# Nanobody mutations against a Tomitella cyclase family protein

Target sequence: MHHHTPTAAHAARPRRIVDLTHTLDEDFPLWPGDPLFRMRRIREAPEFLVHELCFGEHTGTHVDAPLHCVPGGDAVDRIRVDDLLAPLVLVDIADRTASDPDALATPADLAAWESLHGRIPDGALVALITRPARGRPDGKVNPEAPAQPHDDAEVHALTRSLTPDAAGIAHWPGFSREAAEFLVQRRAVVAIGTDAPSIDCGASTAFPAHHAVLGAGRYAVEMLAALRALPPAGATAVVAPLKHRGGSGGPARVLALLD

Starting nanobody, numbered sequentially like the target: EVQLVESGGGVVQPGGSLRLSCVASRIIDGLYWAAWYRQTPGNQRDWLATITLRGRTDYADSVKGRFTVSRDNAKNTVYLQMNSLRPEDTALYYCRDLNGLYWGQGTLVTVSS

Folding the sequences together gives this model.
Amino acid sequence: MHHHTPTAAHAARPRRIVDLTHTLDEDFPLWPGDPLFRMRRIREAPEFLVHELCFGEHTGTHVDAPLHCVPGGDAVDRIRVDDLLAPLVLVDIADRTASDPDALATPADLAAWESLHGRIPDGALVALITRPARGRPDGKVNPEAPAQPHDDAEVHALTRSLTPDAAGIAHWPGFSREAAEFLVQRRAVVAIGTDAPSIDCGASTAFPAHHAVLGAGRYAVEMLAALRALPPAGATAVVAPLKHRGGSGGPARVLALLD
Amino acid sequence: EVQLVESGGGVVQPGGSLRLSCVASRIIDGLYWAAWYRQTPGNQRDWLATITLRGRTDYADSVKGRFTVSRDNAKNTVYLQMNSLRPEDTALYYCRDLNGLYWGQGTLVTVSS
């Protein structure tokens, strides 16, 4: 031993890392009116391949910064680095989609979560799981579910959510104003998130969860992937948005670290 | 000023087929995802089918297996092939660009004996 007091001098490594980020391509679901994602090859020399990317700030798995809804709010490049590493809390409300496709997580849902898993820690990222596990909408496992390919079943679900219904309305569950306010005011969360297109439900016209969270100087993470691979608590989220000056948001690589 | 124009509507007997076209013009980035809807008098527009930029499709249960959506990106055109038509398919048919949320003017399909 060339070092007589060798403790774990190198950083501890997580036992498992889960990528919470969708692959972005030109077919990825967009919020209506947002700039298209485009990737254009700009070098023809065989030694180097380079593409030009053009996309909206709220494309793919992404962060909403306070500036998105709050005049003069912090831009994405001003989110504190200490807030980009957060305890991850997952609240599953998918069972409500059969009776209400625009269901809202409530403070009672959060209280029920805490009775099972303990207090939501200060500084958490609290994310919703809004879609059922692969299986029937009633929560039962589909015994005839063939091997779902390693496919993008979640991307297909996002595509369906963003396709308007017969009344011209898109649907997905979200946070109620009251739940978002509770998390910010009583649990000091740094962010809220969702596997859906928005933290507000699909039928929302006033976006009260955005205003509650972004108005308090916190951030949101939308279109998260693979949340069902994680326990309800115990993971650490790493949220790494594009850091462009004055941005209202940005695509982010989001990871969950488990010991 | 994006403009969507549907065509190909007409009168057809039950069991017949029609192919609708939707041509986009004055669109800077090309047609993105497109969807077909239909409307009967006094009712809301019903979603029928969506096609993504790379051609992935989704259908309402009411038309699955009978209607096929397709696209030709070089022509900024989306098609709806309607087979095994029924009298309840009689409606005004619209296409819609799902990025800019533009509507076409509609084309009338009448299915009657």

All structures and outcomes here reflect how a structure prediction model sees the interface, and none is a laboratory measurement.

## Variant 1: p.Thr50Tyr/p.Asn99Gln

Predicted affinity rises. In the binder's CDR2, Thr50 only grazes target Thr163, whereas tyrosine rests against Thr159, Arg160 and Thr163. In CDR3, Gln99 retains the backbone hydrogen bond to target Gly33, trades the side-chain bond there for bonds to the Trp31 and Asp34 backbone, and contacts Leu30 and Leu36. Longer reach may help at either site. This variant becomes the parent sequence.

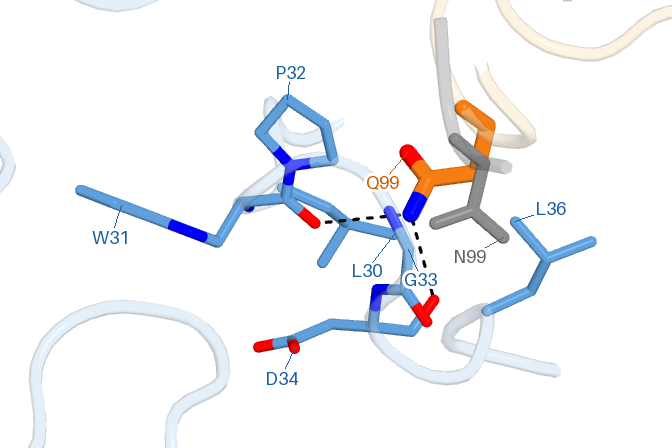
Binder p.Asn99Gln near target Trp31, Gly33 and Asp34, with the old side chain gray, the new one orange and target residues blue. Each close-up shows one of several predicted models, with close polar atoms joined by dashes; some don't hold up in repeat predictions, and the text doesn't count them.

## Variant 2: p.Tyr50Ser/p.Arg56His

The pair is predicted to be strongly deleterious, and no reliable binding mode emerges. Serine is probably too small to cover the target's Thr159–Thr163 patch. Binder Arg56 forms a salt bridge with target Asp27 and hydrogen bonds to its backbone and Thr159, which the shorter, mostly neutral histidine is unlikely to reproduce. The parent sequence stays.

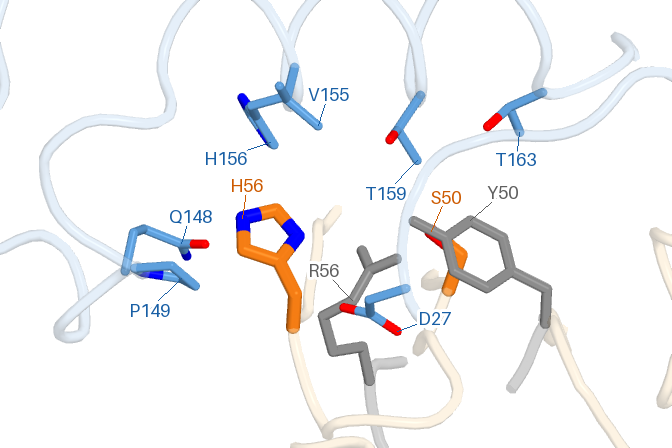
Binder p.Arg56His and p.Tyr50Ser near target Asp27, Thr159 and Thr163.

## Variant 3: p.Tyr50His/p.Tyr59Asp/p.Leu101Ala

Predicted affinity falls sharply. The model cannot place this binder confidently, so explanations are tentative. Histidine offers less nonpolar surface at position 50, and alanine shortens the CDR3 leucine that lies against target Pro32. Binder Tyr59 only brushes target Arg160, so its contacts explain little. These mutations are discarded.

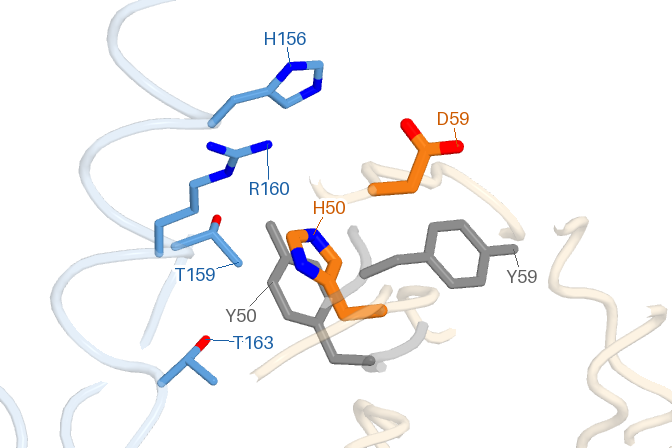
Binder p.Tyr50His and p.Tyr59Asp near target Thr159, Arg160 and Thr163.

## Variant 4: p.Asp29Tyr/p.Arg56Phe

The modelled interaction gets much weaker, leaving the binder's position uncertain. Both mutations remove a salt bridge partner: CDR1 Asp29 pairs with target Arg38, and binder Arg56 with target Asp27. Neutral rings cannot supply those charges, though either loss could dominate. Neither mutation is kept.

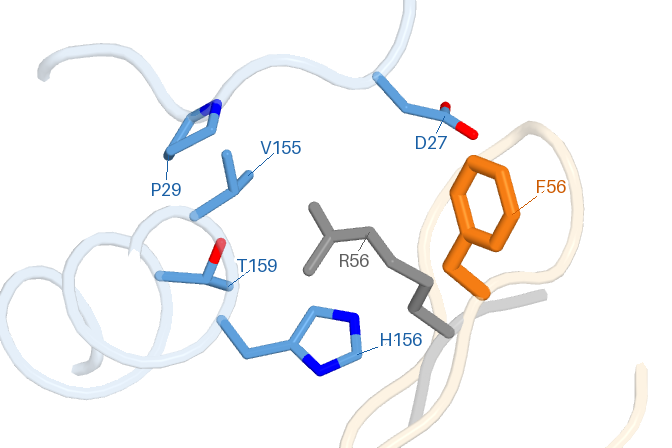
Binder p.Arg56Phe near target Asp27, His156 and Thr159.

## Variant 5: p.Thr52Ile/p.Gln99Glu

These mutations are predicted to destabilize the complex severely, with no dependable structure resulting. Isoleucine lacks the hydroxyl through which binder Thr52 bonds to target Asp27. Glutamate resembles Gln99 in shape, but cannot normally donate hydrogen bonds to backbone carbonyls and may be repelled by target Asp34. The parent sequence is unchanged.

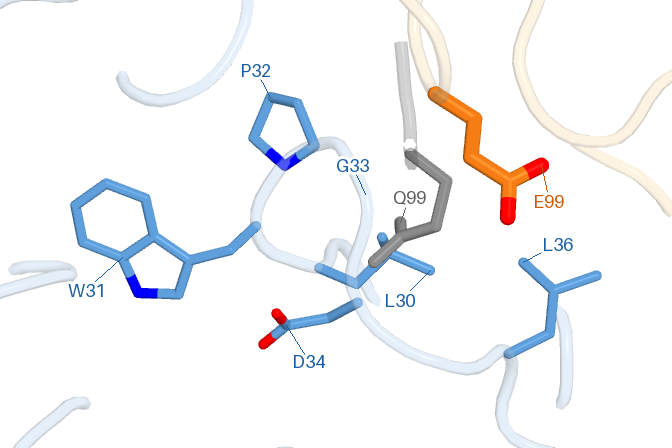
Binder p.Gln99Glu near target Trp31, Gly33 and Asp34.

## Variant 6: p.Tyr50Asp/p.Asp58Gln/p.Leu98Asn

A large fall in predicted affinity follows, and the docking becomes uncertain. Binder Asp58 hydrogen-bonds to target His156 and forms a salt bridge with Arg160, which neutral glutamine cannot make. The other mutations put small polar groups where binder Tyr50 covers the Thr159 region and Leu98 meets target Pro164, probably sacrificing packing. All are dropped.

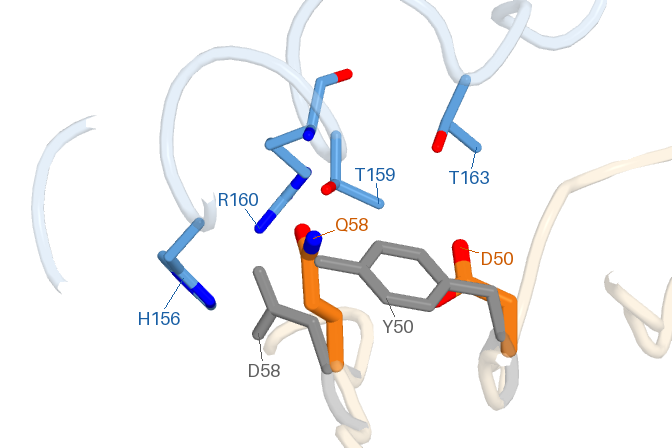
Binder p.Asp58Gln and p.Tyr50Asp near target His156, Arg160 and Thr163, with the variant superimposed on the parent pose.

## Variant 7: p.Arg54Ile/p.Leu101Gly

The modelled interaction weakens greatly, and no convincing complex forms. Binder Arg54 makes a salt bridge with target Asp25 and lies against Asp27, an acidic setting that probably suits isoleucine poorly. Glycine removes the side chain touching target Pro32 and may loosen CDR3. The parent sequence is retained.

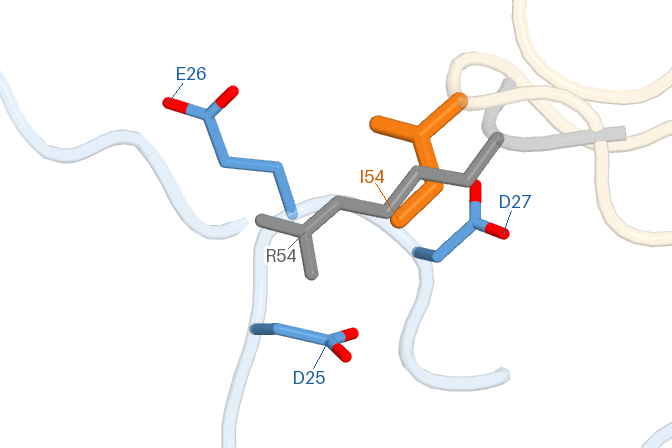
Binder p.Arg54Ile beside target Asp25, Glu26 and Asp27.

## Variant 8: p.Trp33Asn/p.Arg56Leu/p.Gln99Met

This combination is predicted to be highly deleterious, with no trustworthy pose. Binder Trp33 covers target Thr159, Leu162 and Thr163, which asparagine may be too short to span. Leucine and methionine remove the polar tips that binder Arg56 and Gln99 present to target Asp27 and the Trp31–Asp34 backbone, respectively. Nothing carries forward.

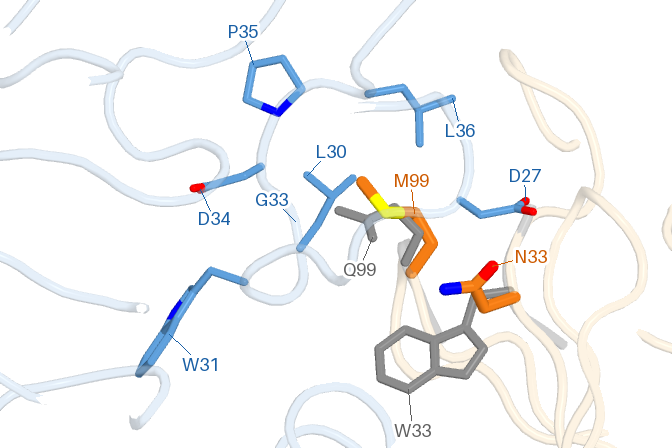
Binder p.Gln99Met and p.Trp33Asn with target Asp27, Trp31, Gly33 and Asp34.

## Variant 9: p.Tyr50Leu/p.Leu53Ile/p.Arg56Tyr

Together these are predicted to be roughly neutral. Binder Leu50 still touches target Thr159 and Thr163, though no longer Arg160. Ile53 keeps its backbone bond to target Asp27 and adds contact with Glu26. Tyr56 gives up arginine's polar bonds and leans on target His156, while framework Gln44 loses its bond to the target's Ala167 backbone.

The Arg56 salt bridge is therefore dispensable in this setting, perhaps because new packing compensates, and its loss alone may not explain the earlier declines. The parent sequence stands.

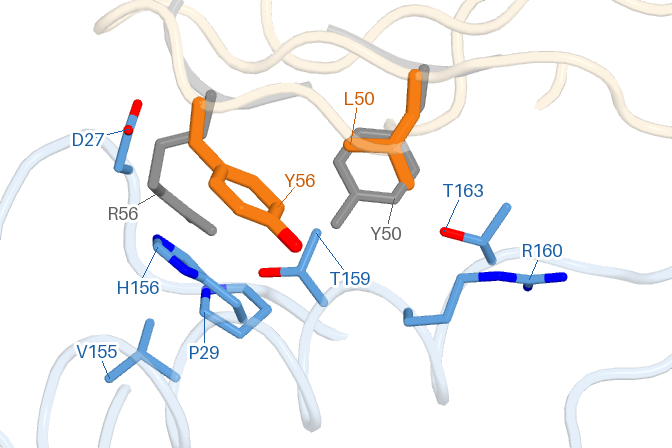
Binder p.Arg56Tyr and p.Tyr50Leu near target Asp27, His156, Thr159 and Thr163.

## Variant 10: p.Tyr32Ser/p.Asp58Asn/p.Leu101Tyr

Predicted affinity drops steeply, and the binder's placement is unresolved. Binder Tyr32 bonds to the backbone of target Glu26 and Phe28 and contacts Leu30 and Leu36, probably beyond serine's reach. Asn58 lacks the charge that complements target Arg160, and Tyr101 may fit poorly against target Pro32. The variant is set aside.

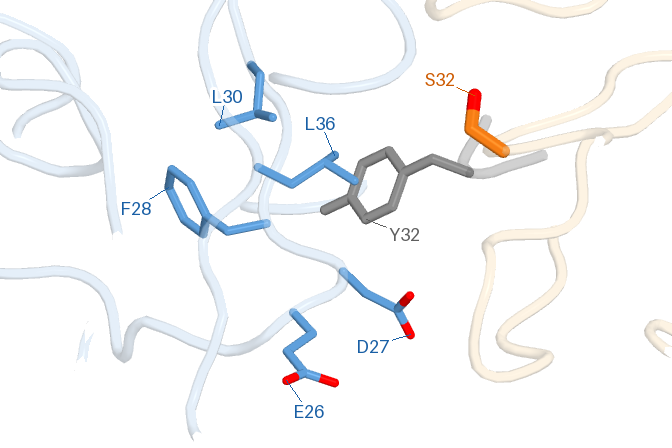
Binder p.Tyr32Ser near target Glu26, Phe28, Leu30 and Leu36.

## Variant 11: p.Tyr32His/p.Trp33Arg

The modelled interaction gets much stronger. In CDR1, His32 keeps the bond to the target's Glu26 backbone and the contact with Leu36, while releasing Phe28 and Leu30. Where Trp33 only packed, Arg33 hydrogen-bonds to target Thr163 and the backbone of Thr159 and Leu162, still lying against Thr159.

Arginine is well suited to donating bonds to exposed carbonyls in a helical region. That may explain the gain, although neither mutation is tested alone. Both enter the parent sequence.

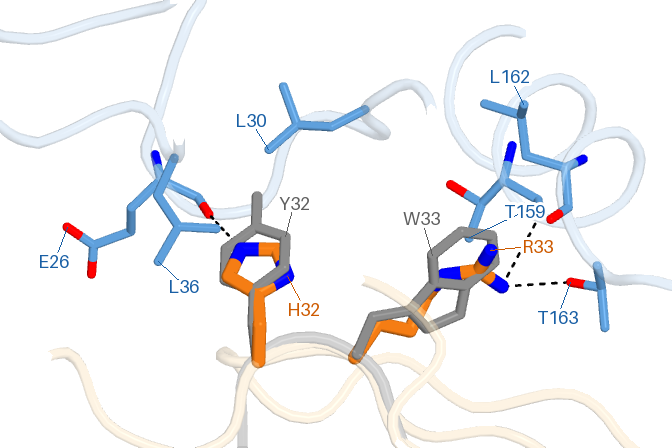
Binder p.Trp33Arg and p.Tyr32His near target Glu26, Leu36, Thr159 and Thr163, with the previous binder superimposed on the new pose.

## Variant 12: p.Tyr50Arg/p.Arg54Tyr/p.Gly55Phe

Marked destabilization of the complex is predicted, without a credible binding mode. Binder Arg50 would put positive charge near target Arg160, while Tyr54 cannot preserve the parent's salt bridge, now with target Glu26. Binder Gly55 has no consistent target contact, but phenylalanine could strain the CDR2 turn. None is adopted.

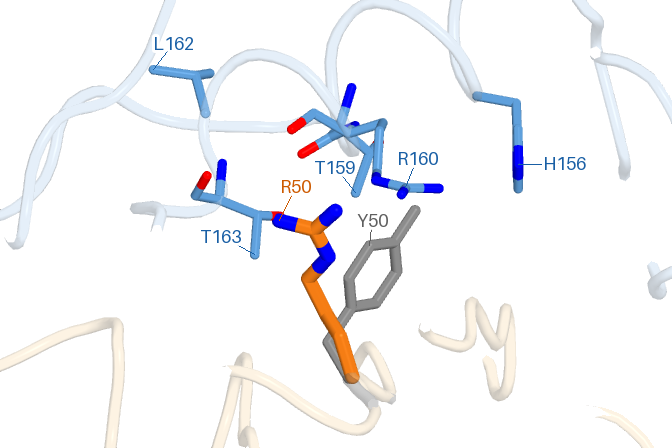
Binder p.Tyr50Arg near target Thr159, Arg160 and Thr163, with the variant superimposed on the parent pose.

## Variant 13: p.Asp29Val/p.Arg56Tyr/p.Leu101Asp

Predicted affinity falls a long way, and the model settles on no clear arrangement. Binder Val29 cannot form the salt bridge with target Arg38, and Asp101 puts charge where leucine meets nonpolar target Pro32. Since Tyr56 is tolerated in variant 9, these two are likelier causes, although the background differs. The parent sequence remains.

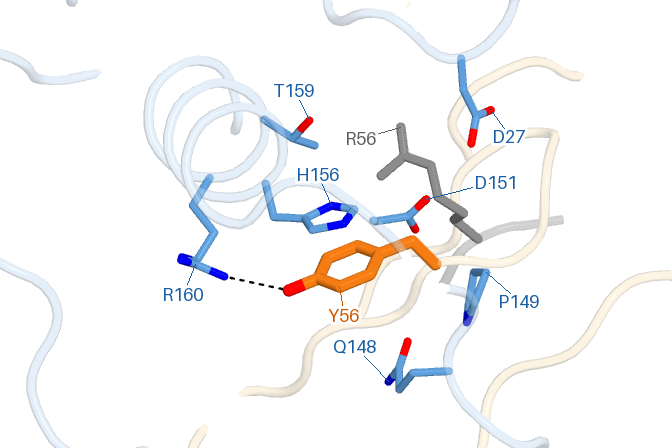
Binder p.Arg56Tyr near target Asp27, His156 and Thr159.

## Variant 14: p.Leu53His/p.Thr57His

The pair is predicted to be strongly deleterious. Both positions keep their backbone bonds, binder 53 to target Asp27 and 57 to Gln148. His57 adds a bond to Gln148 and packs against it and Pro146, while binder Arg56 gains contact with target Pro149, His156 and Thr159.

However, binder Arg33 loses its hold on target Thr159 and Thr163. This suggests that those interactions outweigh the added contacts. Both mutations are discarded.

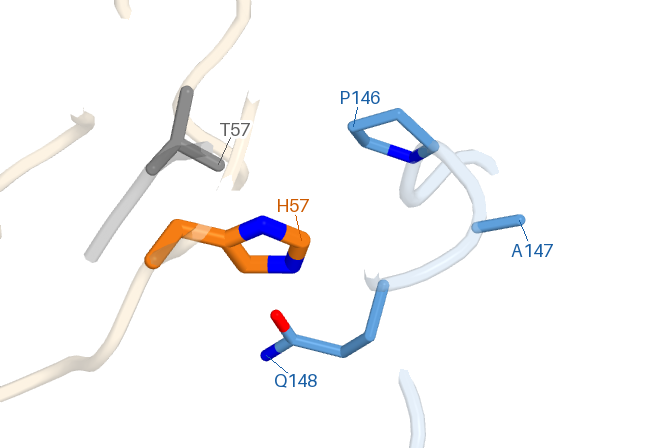
Binder p.Thr57His beside target Pro146, Ala147 and Gln148.

## Variant 15: p.Ile28Glu/p.Arg54Lys/p.Gly100Phe

The combination is predicted to be beneficial. Binder position 28 makes no lasting target contact before or after. Lys54 loses the salt bridge to target Glu26 but keeps its backbone bond and packing with Asp27. Phe100 lies against target Gly33 and Leu36, where glycine had no stable contact. This nonpolar packing is a plausible, though not isolated, source of the gain. All three mutations are kept.

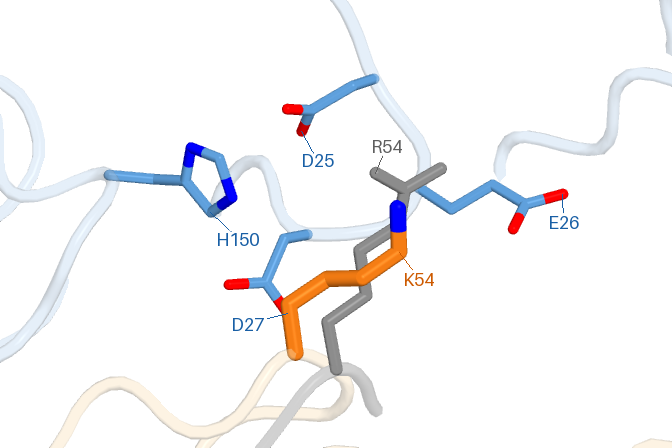
Binder p.Arg54Lys beside target Asp25, Glu26 and Asp27.

## The resulting design

Variant 15 is the best overall, with a confidently modelled interface and much higher predicted affinity than the start. It combines p.Ile28Glu/p.Tyr32His/p.Trp33Arg/p.Thr50Tyr/p.Arg54Lys/p.Asn99Gln/p.Gly100Phe.

Final sequence: EVQLVESGGGVVQPGGSLRLSCVASRIEDGLHRAAWYRQTPGNQRDWLAYITLKGRTDYADSVKGRFTVSRDNAKNTVYLQMNSLRPEDTALYYCRDLQFLYWGQGTLVTVSS

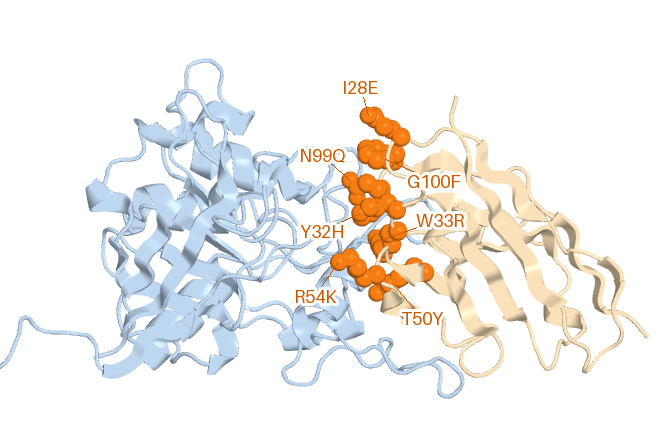
The whole final complex, with the target pale blue, the binder pale orange and side chains differing from the start as orange spheres.

## What the target asks of a binder

Because the mutations come in groups, individual preferences remain inferences. At the target's His156–Pro164 region, the predictions favor a long hydrogen bond donor at binder position 33 (arginine), a sizeable hydrophobic side chain at 50 (tyrosine, possibly leucine), aspartate at 58 opposite Arg160, and leucine at 98.

Along target Leu30–Arg38, they favor a glutamine amide at binder 99 to bond with the backbone, nonpolar Phe100 and Leu101, a hydrogen-bonding ring at 32, and aspartate at 29 facing Arg38. Around acidic target Asp27, they favor binder Thr52's hydroxyl and a basic residue at 54. Arginine suits 56, though tyrosine can be tolerated.

The predictions argue against neutralizing binder Asp29 or Asp58, replacing Leu101, putting serine, histidine or charge at 50, removing the amide at 99, and adding contacts at the expense of Arg33's hydrogen bonds.